# Mutating a minibinder against a DUF4398 domain-containing protein

The target is a DUF4398 domain-containing protein from Methylicorpusculum.

Target sequence: MLIRRIFRPTLLNRFFLFPVYSLVVSCTGTPPPYEEITRSSYVIEEAQEDGAQIHAPLELRQAHQTLEKAQQALKDERYEEARNLASVAEIEAELAKSKTEAIKNKQAAEDIQESILVLKQESLRYQSIKQ

Starting binder sequence: SVEEDFEIALEFFEALGDEEAVRLLKRLYEVLKELSKRSGRVAEADRRIFEQLAKLAENAVENGTEEELGRMMRELIREALNA

In silico complex, binder last:
């Protein structure tokens, strides 16, 4: 007669085996966002070279101001905030660049269309002379 | 110059592989060159059309929008030939 003490099944629930290890590998120190700030600065420079100070001055100014805030947050070691601000600055610079591109392309197309009207006028004038 | 601007637009369409645009561009260049001999207004229109086509080609390469702008440019060339 074996009174086997039924050892508690040590069925460890999944709770303590895996979630704890996930937390340990979490990186709590976000790296300084040097790449994000550099990329946003580069996009701002591209927008300026494309003529955004003429065609998209508001969007360009907003991108500059947001980048300055990102750089200040970086100096203050507020890296998550600096990263978010750098991402916003990049988006604002892309908007400035996109608006500049659209305006320049629209102006070129309008000039071609105006010249086509001249061609149509000369064609009609020539036909009326020949008749 | 119209010849320099034509060459810029031509290289653009050749690199894009848009053979219809190449054909239309070449025809436009030759037609406008002939018509420009008879009208100063046509000569000025010719100059402006090719100047702006070259600018659009350069903008497309700079901004990575070659397919979109190439289609727009081809339609403008076709419209000019129909004038």
């Amino acid at each position: 007669m074996l009174i086997r003490r039924i050892f508690r099944p040590t069925l460890l629930n999944r709770f303590f085996l895996f979630p704890v290890y996930s937390l340990v590998v979490s990186c709590t120190g976000t790296p300084p966002p040097y790449e994000e700030i550099t990329r946003s600065s580069y996009v701002i420079e591209e927008a300026q070279e494309d003529g955004a100070q003429i065609h998209a001055p508001l969007e360009l100014r907003q991108a500059h101001q947001t980048l300055e805030k990102a750089q200040q947050a970086l100096k203050d070691e507020r890296y998550e905030e600096a990263r978010n601000l750098a991402s916003v600055a990049e988006i604002e610079a892309e908007l400035a660049k996109s608006k500049t591109e659209a305006i320049k392309n629209k102006q070129a197309a309008e000039d071609i269309q105006e010249s086509i009207l001249v061609l149509k006028q000369e064609s009609l004038r020539y036909q009326s002379i020949k008749q | 110059s119209v010849e320099e601007d034509f060459e810029i637009a031509l290289e653009f369409f050749e690199a894009l592989g848009d053979e219809e645009a190449v054909r239309l561009l070449k025809r436009l260049y030759e037609v406008l060159k002939e018509l420009s001999k008879r009208s100063g207004r046509v000569a000025e229109a010719d100059r402006r059309i090719f100047e702006q086509l070259a600018k659009l080609a350069e903008n497309a390469v700079e901004n990575g929008t070659e397919e979109e702008l190439g289609r727009m440019m081809r339609e403008l060339i076709r419209e000019a030939l129909n004038a």

Every structure here is computed, and every verdict on binding is a prediction drawn from a modelled interface rather than a measurement.

## Leu56Gln

Q: What happens when Leu56, in the binder's third helix, becomes glutamine?

A: The variant is predicted to bind far worse. Leu56 rests against target Asn105 and Ala108, whereas with glutamine the binder cannot be placed reliably. A polar amide is probably a poor partner for the alanine's methyl group. The starting sequence remains the working design.

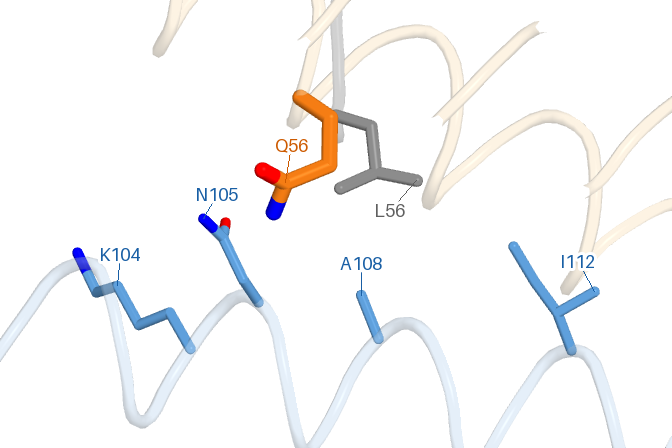
Leu56Gln beside target Asn105 and Ala108, with the old side chain gray, the new one orange and target residues blue. These views use one predicted model apiece and draw its polar contacts as dashes; the text follows the consensus of the predictions, so the two can differ.

## Leu53Gln

Q: How does glutamine fare one helical turn away, in place of Leu53?

A: This mutation is predicted to diminish binding sharply. Leu53 meets target Ile112, and no dependable binding arrangement emerges without it. The likely cost is the loss of a pairing in which two hydrocarbon side chains shield each other from water.

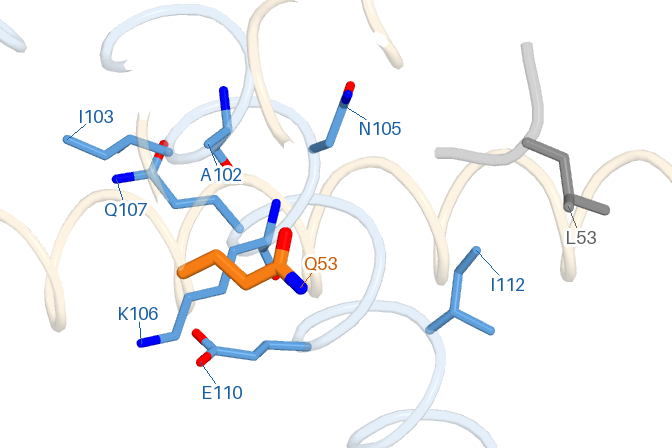
Leu53Gln, with the variant laid onto the earlier design's pose and target residues including Asn105 and Ile112 drawn.

## Leu32Glu + Glu79Lys

Q: What if Leu32 in helix 2 becomes glutamate while Glu79 in helix 4 becomes lysine?

A: The pair is predicted to bind much worse. Leu32 originally touches target Leu119, and Glu79 lies against target Ile116, but the variant's placement is uncertain. Putting a charge beside a leucine may be costly, although that cannot be separated from the charge reversal at position 79.

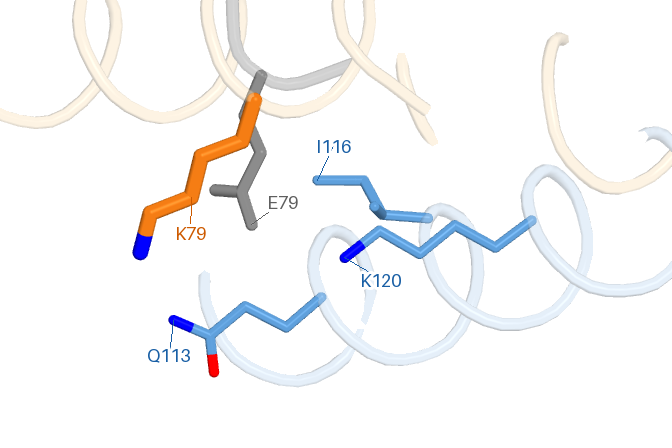
Glu79Lys with target Gln113, Ile116 and Lys120.

## Ser39Asn + Ala80Trp

Q: Suppose loop residue Ser39 becomes asparagine and Ala80 in helix 4 becomes tryptophan. What follows?

A: A large drop in binding is predicted. Ser39 hydrogen-bonds to target Glu122, and Ala80 sits against target Ile116. The variant gives no trustworthy complex to inspect. Asparagine might misplace the hydrogen bond, or tryptophan might crowd a space suited to a methyl group.

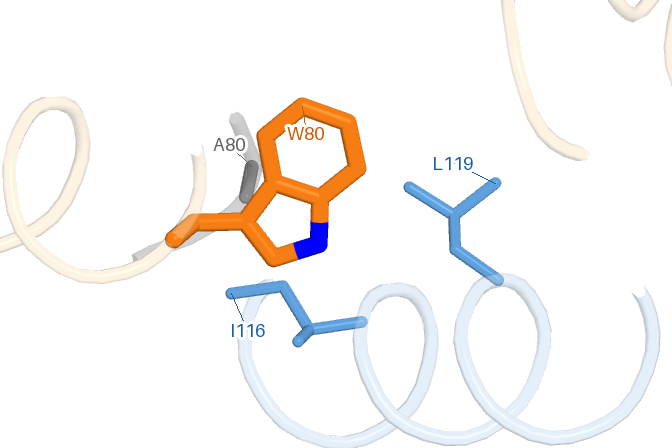
Ala80Trp near target Ile116 and Leu119, with the variant laid onto the earlier design's pose.

## Gln52Tyr

Q: What does tyrosine do in place of Gln52 in helix 3?

A: It is predicted to diminish binding. Both side chains contact target Ala108, Asp111 and Ile112, and tyrosine even adds a hydrogen bond to Asp111. The contacts do not explain the loss, though a rigid ring may fit less comfortably than a flexible chain.

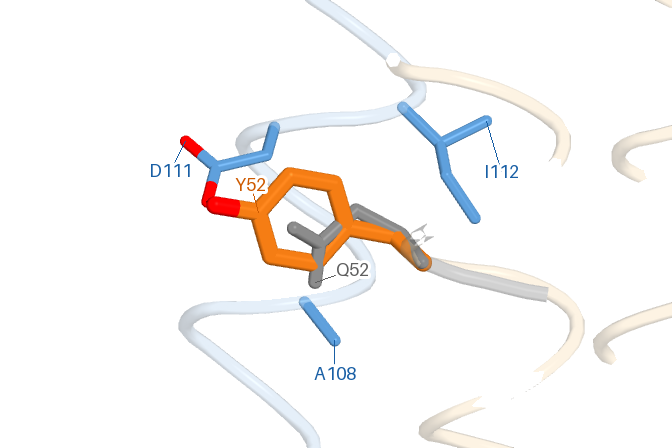
Gln52Tyr with target Ala108, Asp111 and Ile112.

## Leu76Ala + Glu79Asp

Q: What comes of shortening two helix 4 residues, Leu76 to alanine and Glu79 to aspartate?

A: The binder is predicted to bind far worse, and its position on the target becomes unclear. Leu76 spans target Ala109, Ile112 and Gln113, while Glu79 reaches Ile116. Shorter side chains presumably cover less of this largely nonpolar surface, but either mutation could be responsible.

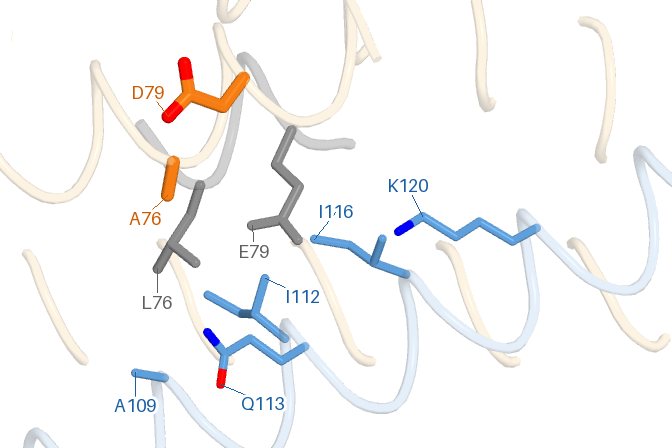
Leu76Ala + Glu79Asp near target Ala109, Ile112, Gln113 and Ile116, with the variant laid onto the earlier design's pose.

## Leu32Ile + Arg41Lys

Q: How about isoleucine for Leu32, together with lysine for Arg41 in helix 3?

A: These conservative mutations are predicted to diminish binding. Ile32 only grazes target Leu119. Arg41 lies along target Val118 and Glu122, with a hydrogen bond to Gln121 and a salt bridge to Glu122, whereas lysine merely leans on Glu122. A new hydrogen bond from binder Arg38 to target Tyr126 apparently falls short of compensating. Keeping a residue's chemical class need not keep its contacts.

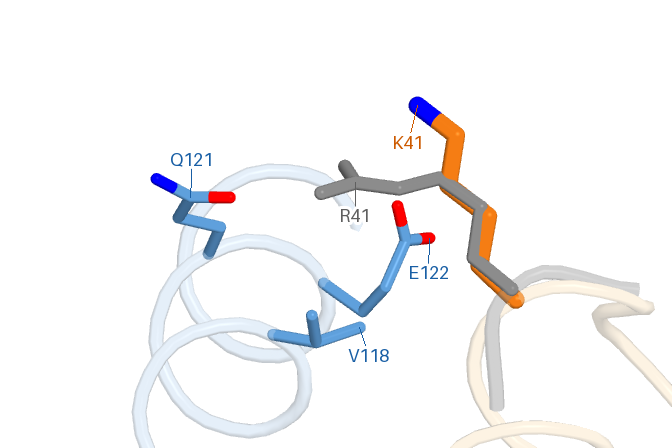
Arg41Lys with target Val118, Gln121 and Glu122.

## Gln52Met

Q: What happens if Gln52 becomes methionine?

A: Predicted binding is about the same, so glutamine stays. Methionine covers the same target residues, Ala108, Asp111 and Ile112. Both side chains are flexible, uncharged and similar in length, which suggests that these traits matter more here than the amide does.

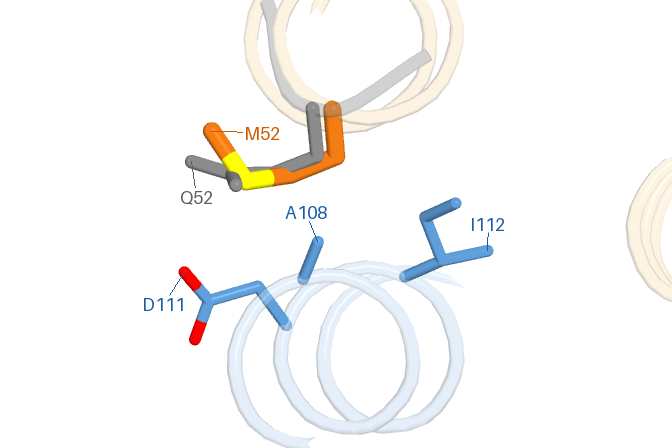
Gln52Met with target Ala108, Asp111 and Ile112.

## Leu56Ile + Asn59Arg

Q: What if helix 3 takes isoleucine for Leu56 and arginine for Asn59?

A: Together they are predicted to boost binding, and this variant becomes the working design. Ile56 keeps a nonpolar contact with target Ala108 but leaves Asn105. Arg59 preserves the hydrogen bond to target Asn105 and also stretches along Lys104. That added surface may outweigh the losses, which include binder Met72's contact with target Ala109, but neither mutation can be credited alone.

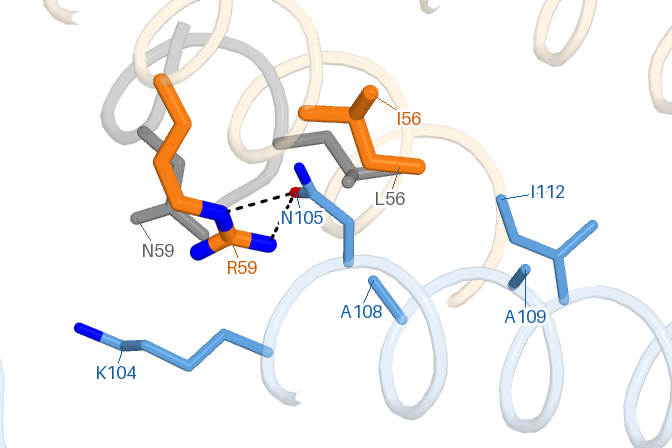
Leu56Ile + Asn59Arg with target Lys104, Asn105 and Ala108.

## Arg41Asn + Arg59Ser

Q: How does this working design respond when Arg41 becomes asparagine and Arg59 becomes serine?

A: It is predicted to bind worse. Asn41 touches and hydrogen-bonds to target Glu122, but gives up the salt bridge and the contacts with Val118 and Gln121. Ser59 still bonds to target Asn105 but misses Lys104. Elsewhere, binder Arg48 gains a salt bridge to target Glu114, Met72 regains target Ala109, and Leu69 leaves target Asn105. On balance, the reach of one or both arginines seems to matter.

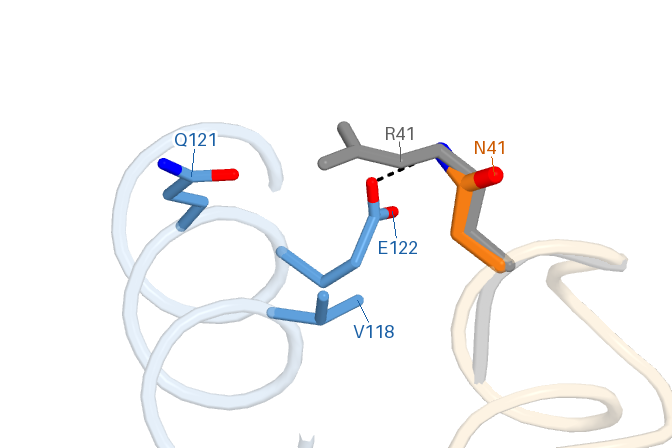
Arg41Asn with target Val118, Gln121 and Glu122.

## Ala45Val + Ala80Leu

Q: What results from enlarging Ala45 in helix 3 to valine and Ala80 in helix 4 to leucine?

A: The combination is predicted to diminish binding greatly. Val45 meets the same target residues as alanine: Ser115, Val118 and Leu119. Leu80 keeps target Ile116 and adds Ile112, yet binder Ser39 loses its hydrogen bond to target Glu122. Extra bulk at either site may prevent the helices from seating closely.

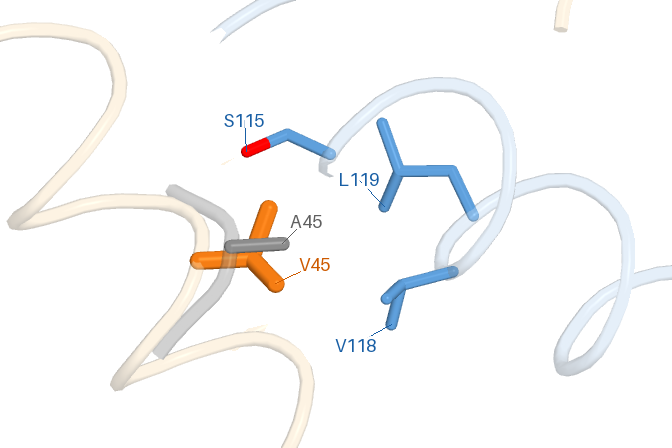
Ala45Val with target Ser115, Val118 and Leu119.

## Gln52Tyr, alongside Ile56 and Arg59

Q: How does tyrosine fare at position 52 now that helix 3 has changed?

A: The variant is predicted to bind far worse. In this working design, Gln52 already hydrogen-bonds to target Asp111, so tyrosine only reproduces existing contacts. Meanwhile, the positive charges of binder Arg59 and target Lys104 come close, and their repulsion may add to the penalty.

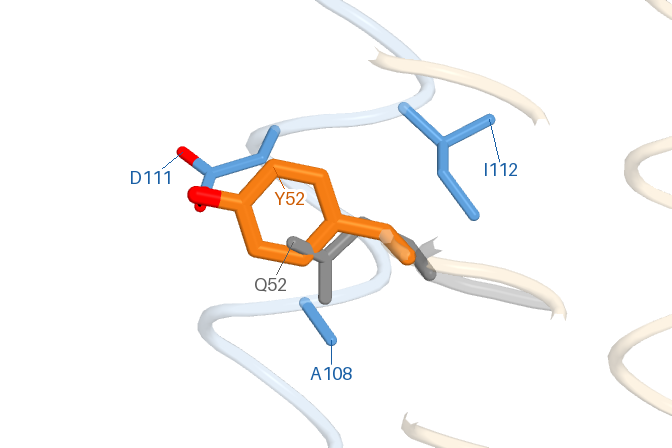
Gln52Tyr with target Ala108, Asp111 and Ile112.

## Ser36Gly

Q: What is the effect of glycine in place of Ser36 in helix 2?

A: Binding is predicted to be essentially unchanged, and serine is kept. Neither residue makes lasting contact with the target. Glycine can destabilize a helix, but no such cost is evident in this outcome.

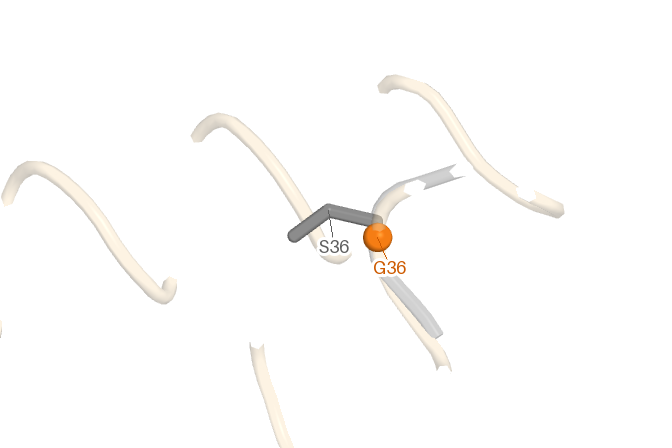
Ser36Gly, with no target residue close enough to be drawn.

## Leu76Lys

Q: What happens when Leu76 alone changes, this time to lysine?

A: This is predicted to diminish binding severely, leaving no well-defined complex. Leucine nestles among target Ala109, Ile112 and Gln113, where a charged amine would probably shed water without finding an opposite charge. This single mutation shows that position 76 is sensitive on its own.

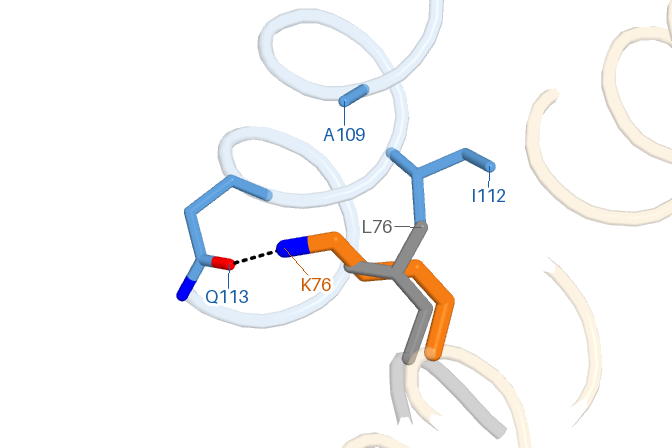
Leu76Lys with target Ala109, Ile112 and Gln113.

## Gln52Lys

Q: And what does lysine do in place of Gln52?

A: The variant is predicted to bind much worse. Lys52 keeps the contacts with target Ala108, Asp111 and Ile112 and forms a salt bridge to Asp111. However, binder Arg48 loses its own bridge to that aspartate, suggesting that the two compete. The links from binder Ser39 to target Glu122 and from binder Leu69 to target Asn105 also disappear. A new salt bridge has to be weighed against what it displaces.

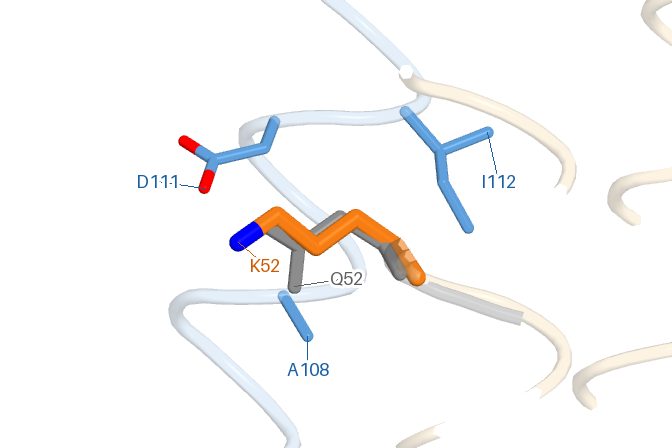
Gln52Lys with target Ala108, Asp111 and Ile112.

## Leu35Arg

Q: Suppose Leu35 in helix 2 becomes arginine. What then?

A: The variant is predicted to bind better and becomes the working design. Leu35 has no consistent contact with the target, whereas Arg35 reaches target Leu119, plausibly using its long hydrocarbon stem. Binder Asp46 also settles against Leu119, and Met72 returns to target Ala109. These gains appear to outweigh the contacts that binder Leu32, Arg41 and Ala83 lose with target Leu119, Gln121 and Lys120, respectively.

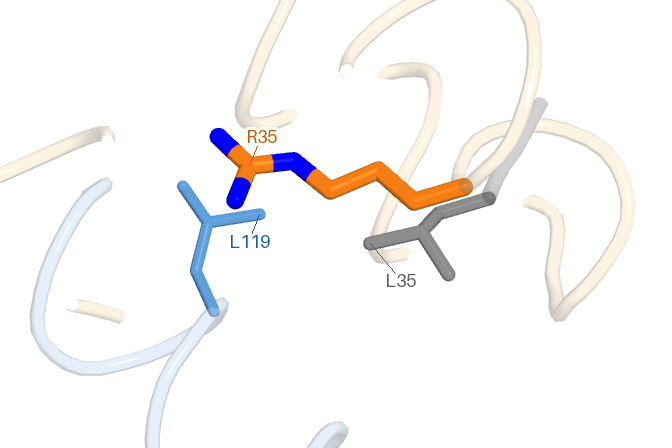
Leu35Arg with target Leu119.

## Glu79Arg

Q: What does reversing the charge of Glu79 with arginine do?

A: It is predicted to diminish binding steeply. Glu79 only brushes target Ile116 in the working design. Arg79 instead forms a salt bridge with target Glu92, the binder shifts, and its Leu76 loses target Gln113. The new charge may favor a placement that fits less well overall.

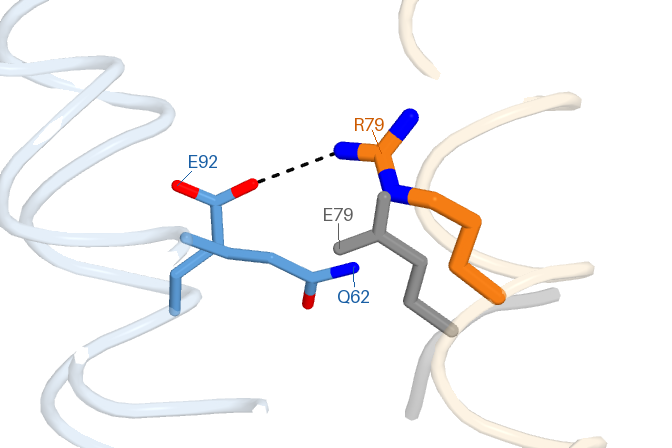
Glu79Arg with target Gln62 and Glu92, the old binder laid onto the new pose.

## Arg74Ser

Q: What if Arg74, also in helix 4, becomes serine?

A: Predicted binding holds roughly level, and arginine stays. Neither side chain engages the target persistently, which probably explains why this change in size and charge is tolerated.

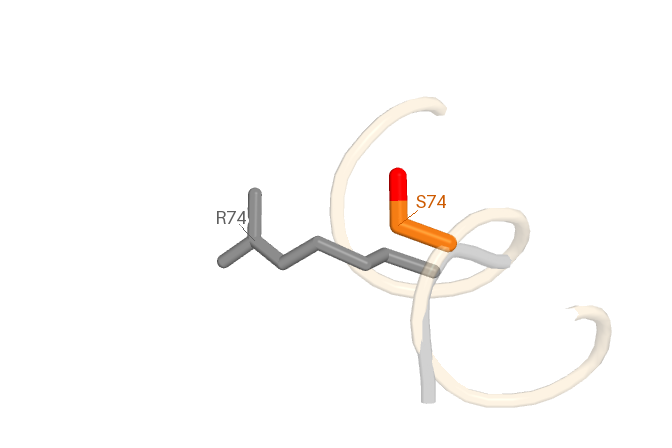
Arg74Ser, with no target residue near enough to be drawn.

## Arg48Lys

Q: How does lysine compare with Arg48 in helix 3?

A: The two are predicted to bind about equally, so the working design stands. By now Arg48 only skims target Asp111 and Ser115, and lysine skims Ser115 alone. There seems to be little interaction left to lose.

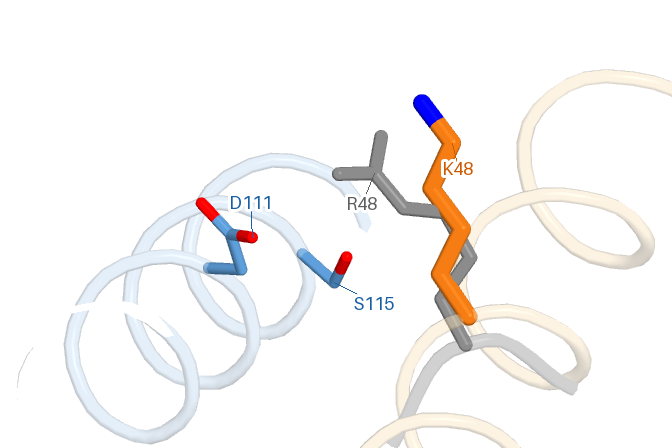
Arg48Lys with target Asp111 and Ser115.

## Leu35Arg + Leu56Ile + Asn59Arg

The best design overall carries these three mutations. It is predicted to bind better than the starting binder, and its interface is modelled with confidence.

Final binder sequence: SVEEDFEIALEFFEALGDEEAVRLLKRLYEVLKERSKRSGRVAEADRRIFEQLAKIAERAVENGTEEELGRMMRELIREALNA

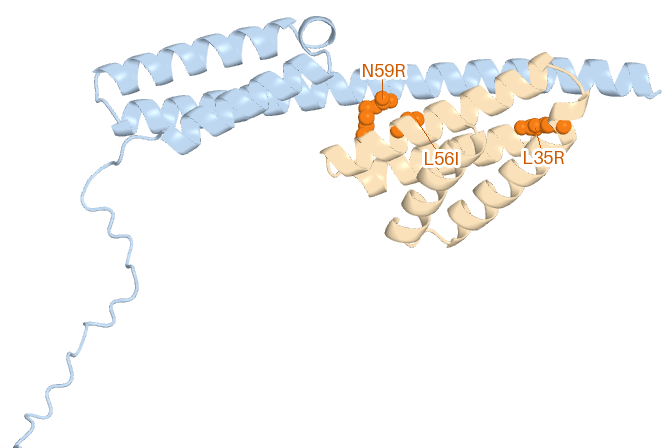
The whole final complex, with the target pale blue, the binder pale orange and the side chains that differ from the start as orange spheres.

## What this target wants from a binder

The predictions favor nonpolar cover for a helical stripe on the target formed by Ala108, Ala109, Ile112, Ile116 and Leu119. Binder Ile49, Leu53, Ile56, Met72 and Leu76 supply much of it, with the clearest evidence for hydrophobic side chains at 53, 56 and 76. Position 52 suits a flexible, neutral residue such as glutamine or methionine. Alanine appears preferable at 45 and 80, although both were changed only in pairs.

Around that stripe, the predictions favor long side chains and polar partners. Binder Arg35 reaches target Leu119, binder Ser39 and Arg41 hold target Glu122, and binder Arg59 engages target Lys104 and Asn105. Of these, only Arg35 has its predicted benefit isolated by a single mutation.

The predictions argue against glutamine at binder positions 53 and 56, lysine at 76, tyrosine or lysine at 52, and arginine at 79. More tentatively, they disfavor enlarging the alanines at 45 and 80 or shortening the arginines at 41 and 59.